# Mutating a minibinder against a Telluria host attachment protein

The target was a host attachment protein from the Telluria group, possibly a single domain of it. Its binding site comprised a strand and the neighboring helices and loops.

Target sequence: MEKTWIVVANNSRARIFQLGEPHAALLEIEDLANPLGRADNKQLASDGEGRFGGPAGQSHTAPGQEEPVAHEVRLFARSIGERLELARGANRYQHLCLIAAPKFLGLLRENIHGSTRKLVQAELARNIASFSLQDIEECVAALGLRRALA

Starting minibinder, 91 residues: GDDDDNDLGILVRPPDEDNEPSETPEEFRETLQEYLRKARRRAERNPELRRELFEDLRDQVEYILELYEDKWPEHADLLREILEEIEEELQ

Folding the sequences together gives this model.
Amino acid sequence: MEKTWIVVANNSRARIFQLGEPHAALLEIEDLANPLGRADNKQLASDGEGRFGGPAGQSHTAPGQEEPVAHEVRLFARSIGERLELARGANRYQHLCLIAAPKFLGLLRENIHGSTRKLVQAELARNIASFSLQDIEECVAALGLRRALA
Amino acid sequence: GDDDDNDLGILVRPPDEDNEPSETPEEFRETLQEYLRKARRRAERNPELRRELFEDLRDQVEYILELYEDKWPEHADLLREILEEIEEELQ
């Protein structure tokens, strides 16, 4: 039976679920945290010279340097990608769905291995990583992913 | 199903070098309009959430537009049209 994994993530948290038998509850496999993904660049950069952070999404980063929080978030996306590639190589899943805040979803796509990316059947650009398991299950049901496993 | 007014998530199949859109442009237009109608209905029932609902939809549409614009330009044009309608709701 082919298995589908669903990654639900944002800058500070990634939860990986296995979509099982039709009508079965999601099986949570992983719950990963990035405590620095919630830090404010102002908190990290307030002692520095120049502007390392600014209003979110602004181009006030020092030349040639990534903002500290953006760096930690990119590393987090990479660690998720490395875990997904390990599991792919072990045949733990054959299909993948990515659900993440829009900016993080783009970052995740950039940091997953090509072999893993080919298994991504669906994406949802929404930040629901902090939702309860029940709310996540309701989103998954509304997306019709359970029917795809039948 | 599609009458679950609590979920405005736009599920997309990502473009790949070898794939095509699962919907024709005409079908995709109808799908996007359905999401807009769902958002309007939910905002009517929950006026306090209106701004959040349309900001969420805008963020999703902007992501999908970036994903499609170089590969599937006709679908991207429809996303731009819907984005304009969403922006009008946010005024």

All structures and outcomes were computed rather than measured, so every statement about binding is a prediction. Each step mutated the parent sequence, meaning the best design up to that point.

## Along the target strand

Step 1. The binder bearing p.Asp56Trp was predicted to fall far short of the parent sequence. Asp56, in binder helix 3, had formed a salt bridge with target Arg126. The variant could not be placed reliably, perhaps because a bulky neutral ring suited this charged spot poorly.

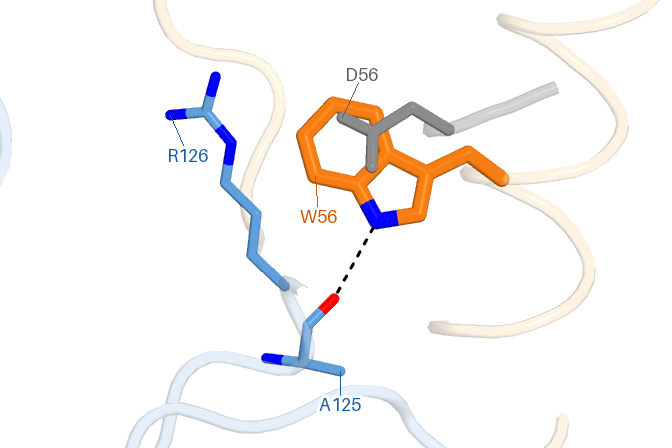
p.Asp56Trp near target Ala125 and Arg126, with the old side chain gray, the new one orange and target residues blue. Only one of the repeated predictions is pictured each time, with dashes for its possible hydrogen bonds; some don't hold up in repeat predictions, and the text doesn't count them.

Step 2 examined p.Ile10Arg, which greatly diminished predicted binding. Binder loop residue Ile10 had only grazed target Glu123 and Leu124. No dependable complex emerged, so nothing indicated that arginine could pair with the nearby glutamate.

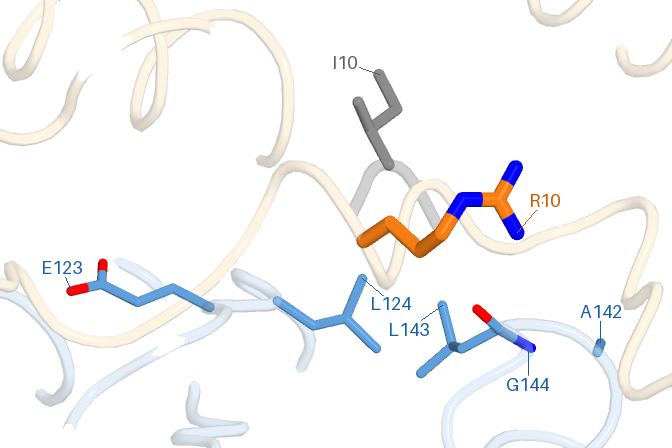
p.Ile10Arg, overlaid on the earlier pose, near target Glu123, Leu124 and Leu143.

Step 3. Modeling placed p.Pro14Gln far below the parent sequence. Pro14, in the binder loop, had rested against target Val120 and Glu123. Flexible, polar glutamine may have sacrificed both that fit and proline's backbone restraint, though its position remained uncertain.

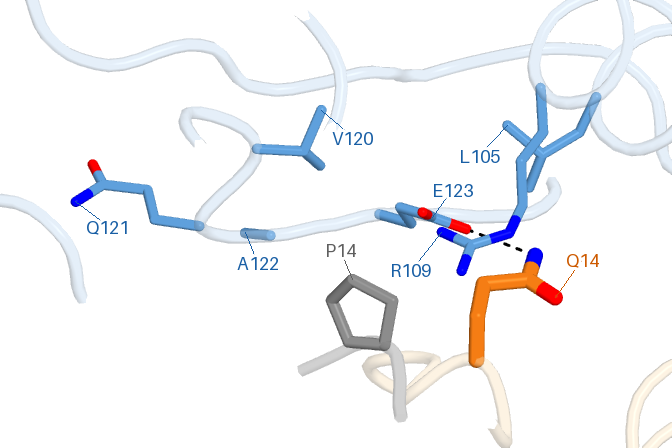
p.Pro14Gln near target Val120, Ala122 and Glu123.

Step 4. p.Asp7Asn was predicted to strongly disfavor complex formation. Asp7, in binder helix 1, had also made a salt bridge with target Arg126. Asparagine has a similar size but no charge, suggesting an electrostatic loss, although no reliable pose was available to confirm it.

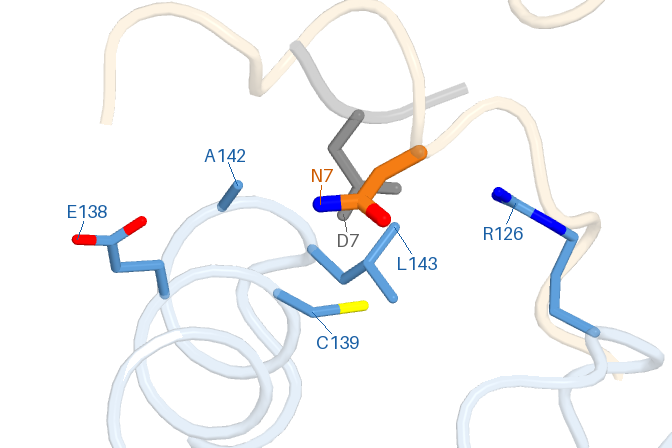
p.Asp7Asn near target Arg126, Cys139 and Leu143.

Step 5. The p.Ile10Val variant was built from the parent sequence and modeled as a much weaker binder. Shortening this binder loop side chain by one carbon left the complex poorly defined. Isoleucine's faint contacts with target Glu123 and Leu124 did not explain so large an effect.

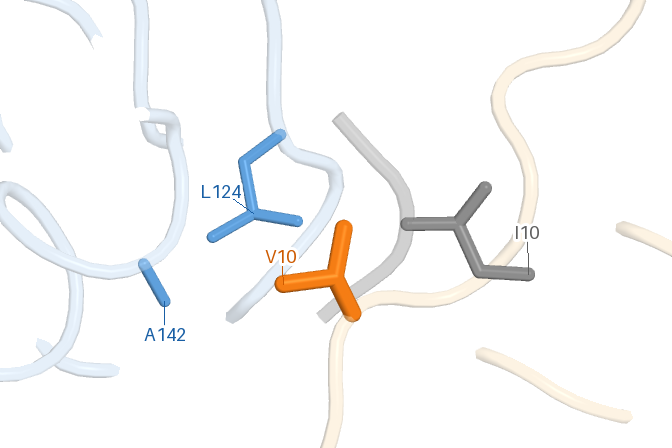
p.Ile10Val near target Leu124 and Ala142.

## Binder helix 3 and the loop

Step 6. The binder bearing p.Leu67Val was predicted to perform much like the parent sequence. In binder helix 3, either side chain lay against target Arg109, so the smaller hydrophobic group apparently sufficed. Binder Asp7 also gained contact with target Leu143, but the mutation was not kept.

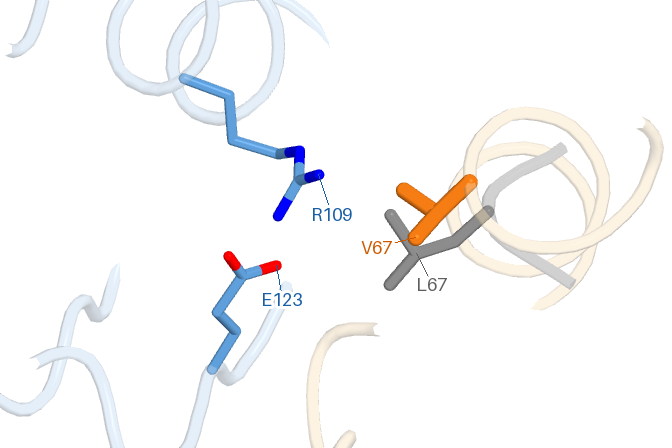
p.Leu67Val near target Arg109 and Glu123.

Step 7 tested p.Asp56His, and computed binding dropped sharply. The binder gave up an acid that had paired with target Arg126, and no trustworthy pose resulted. Like tryptophan, mostly neutral histidine introduced a ring while removing the charge, and either change could have mattered.

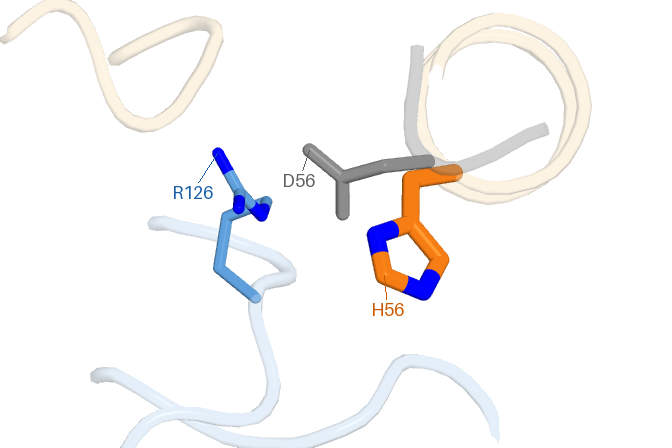
p.Asp56His near target Arg126.

Step 8. The prediction for p.Leu11Ile + p.Pro14Arg lay far below that for the parent sequence. In the binder loop, Leu11 had nestled against target Ala122 and Leu145, and Pro14 against target Val120 and Glu123. The variant's placement was unresolved. Losing proline was a plausible cause given step 3, but the two effects were not separated.

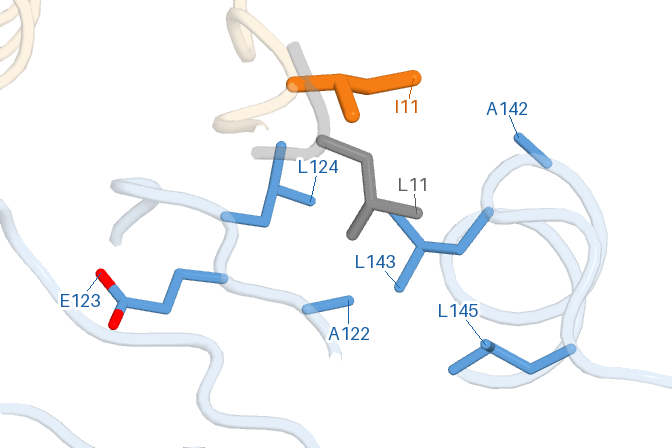
p.Leu11Ile near target Ala122, Leu143 and Leu145.

## Facing the target helix around Cys139

Step 9. p.Asn6Met was predicted to favor complex formation. Asn6, in binder helix 1, had made no lasting target contact, whereas methionine settled against target Cys139 and Leu143. Its flexible, nonpolar side chain probably helped by covering this hydrophobic patch. The variant became the parent sequence.

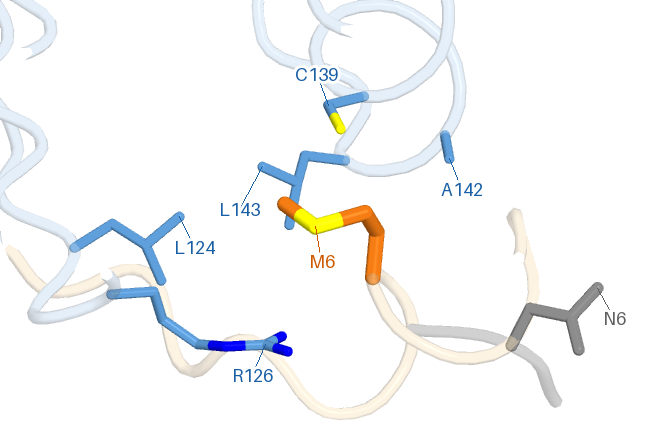
p.Asn6Met, with the old binder overlaid on the new pose, near target Cys139 and Leu143.

Step 10. Built from the new parent sequence, p.Leu11Met + p.Glu44Arg was modeled as neither clearly stronger nor weaker. Binder Met11 retained leucine's contacts with target Ala122 and Leu145 and added Leu143. Position 44, in binder helix 2, did not steadily engage the target with either charge. Neither mutation was carried forward.

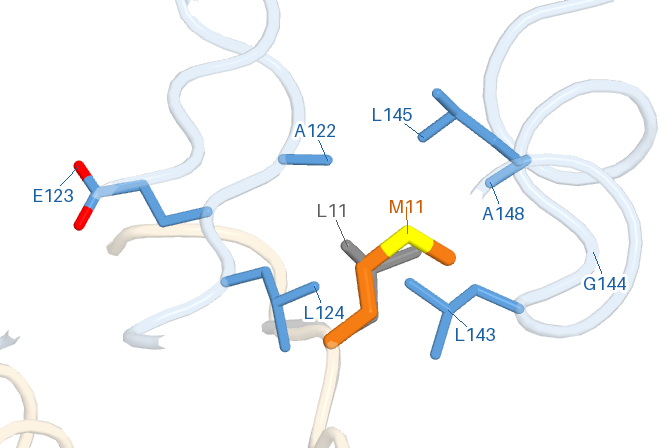
p.Leu11Met near target Ala122, Leu143 and Leu145.

Step 11. The binder bearing p.Leu11Met alone roughly matched the parent sequence in predicted binding. Methionine kept contact with target Ala122 and exchanged Leu145 for Cys97 and Leu143. Meanwhile, packing was lost between binder Val12 and target Glu123, and between binder Asp56 and target Arg126. Gains and losses may have canceled, and leucine stayed.

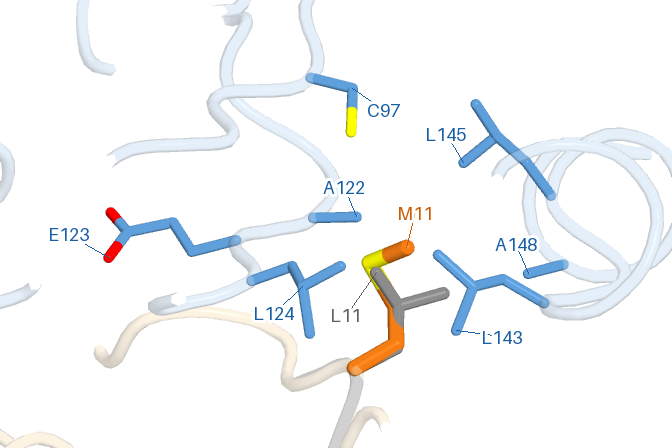
p.Leu11Met near target Cys97, Ala122 and Leu143.

Step 12 examined p.Leu8Phe, which diminished predicted binding. Binder loop residue Leu8 had only brushed target Arg126. Phenylalanine made a backbone hydrogen bond with that residue and reached target Phe131 and Cys139, but binder Asp56 lost its packing against Arg126. Accommodating the ring may have cost more than the new contacts returned.

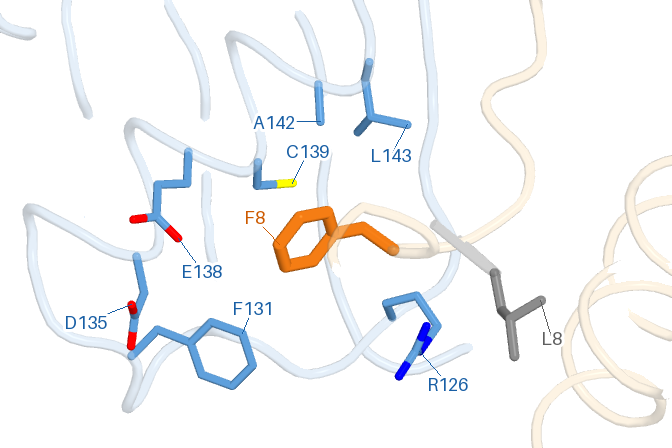
p.Leu8Phe, with the old binder overlaid on the new pose, near target Arg126, Phe131 and Cys139.

Step 13. Modeling put p.Asp7Asn + p.Leu8Phe far below the parent sequence. No credible pose was found for the pair, each of which had been unfavorable alone. In this parent sequence, binder Asp7 lacked a steady partner and Leu8 merely skimmed target Arg126, so a broken salt bridge could not explain the drop.

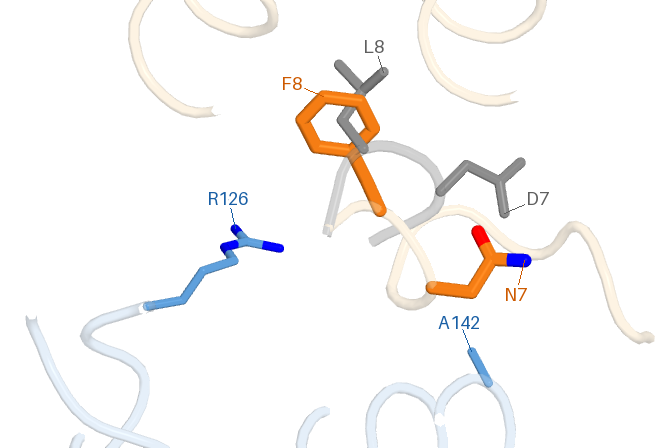
p.Asp7Asn + p.Leu8Phe near target Arg126 and Ala142.

## Around target Arg126, Asp135 and Glu138

Step 14. p.Tyr35Glu + p.Asp56Glu favored complex formation in the prediction. Position 35, in binder helix 2, had no stable target contact before or after. Binder Glu56 gave up aspartate's salt bridge and packing with target Arg126, and binder Gln60 also lost contact with that arginine. Instead, binder Leu8 gained a backbone hydrogen bond to it, and binder Met6 added contacts with target Asp135 and Glu138. The benefit may have come from this rearrangement, though neither mutation could be credited alone. Both entered the parent sequence.

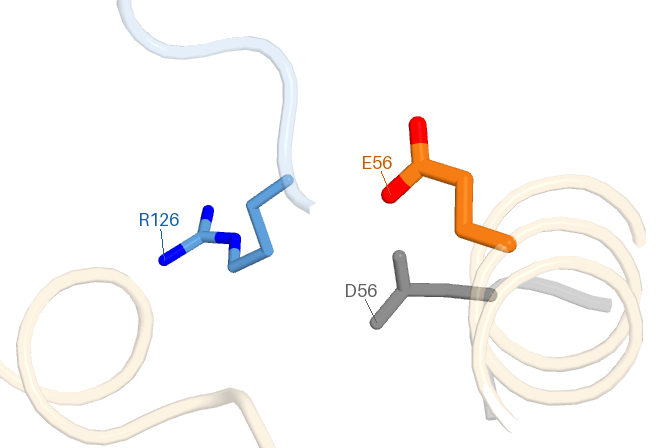
p.Asp56Glu near target Arg126.

Step 15. The p.Met6Asn + p.Leu11Ile variant was predicted to bind about as well as this parent sequence. Binder Met6 had lain across target Phe131, Asp135, Glu138 and Cys139. Asparagine lost Phe131 but kept the others and hydrogen-bonded to both acids. Binder Ile11 retained target Leu145 and traded Ala122 for Leu124 and Leu143. New polar bonds or shifted loop packing may have compensated for losing methionine. The pair was not adopted.

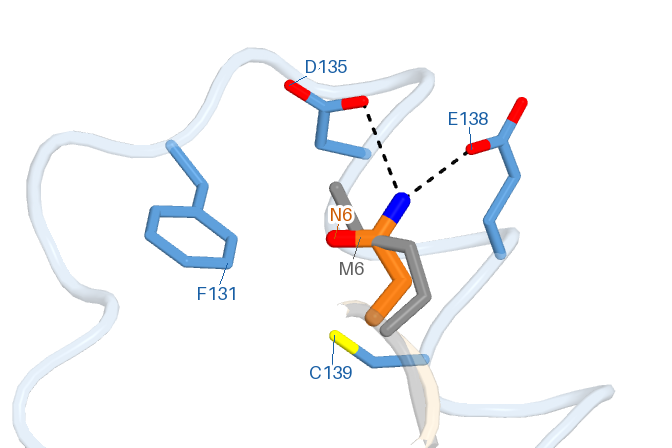
p.Met6Asn near target Phe131, Asp135, Glu138 and Cys139.

Step 16. The binder bearing p.Asp7Leu was predicted to underperform the parent sequence. Binder Asp7 had lightly touched target Ala142 and Leu143. Leucine pressed against target Cys139, and binder Gln60 regained target Arg126. However, binder Asp5 lost its backbone hydrogen bond to that arginine, and binder Met6 left target Asp135 and Glu138. The new hydrophobic contact may have pulled helix 1 into a poorer position.

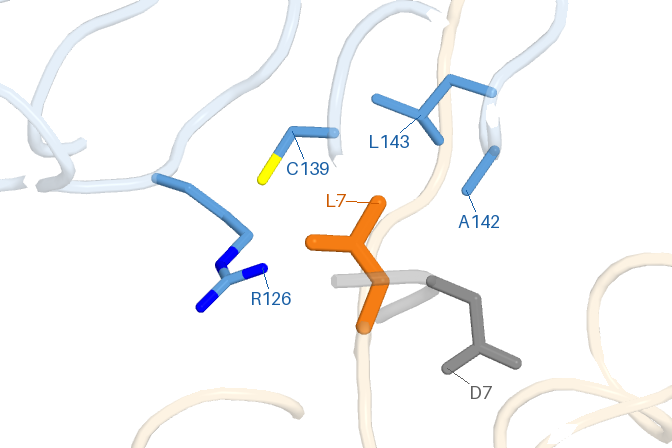
p.Asp7Leu near target Arg126, Cys139, Ala142 and Leu143.

## The whole interface

The best design came from step 14 and carried p.Asn6Met + p.Tyr35Glu + p.Asp56Glu. Its predicted binding was far better than the starting design's, and its interface was modeled with confidence.

Final sequence: GDDDDMDLGILVRPPDEDNEPSETPEEFRETLQEELRKARRRAERNPELRRELFEELRDQVEYILELYEDKWPEHADLLREILEEIEEELQ

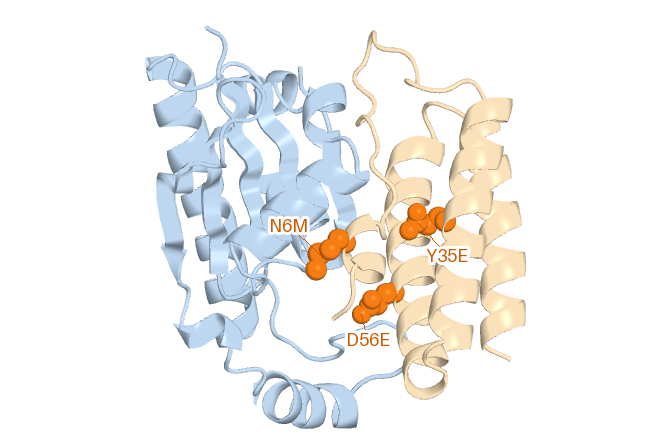
The final complex, with the target pale blue, the binder pale orange and side chains differing from the start as orange spheres.

The predictions favored a binder loop running along the target strand. Binder Val12 formed a backbone-to-backbone hydrogen bond with target Glu123, while binder Asp5 and Leu8 made backbone hydrogen bonds to target Arg126. Binder Tyr63, never varied, lay against target Pro102, Leu105 and Ala125 and hydrogen-bonded to Glu123.

Among binder side chains, the predictions favored methionine at position 6, against the target helix, although asparagine was comparable alongside Ile11. They tolerated hydrophobic alternatives at 11 and 67, and preferred isoleucine at 10, proline at 14, aspartate at 7 and an acid at 56, even though neither acid formed a salt bridge in the final model. They argued against tryptophan or histidine at 56, asparagine or leucine at 7, phenylalanine at 8, and the replacements tried at 10 and 14. Added contacts were no guarantee of better predicted binding, especially when neighboring ones were lost.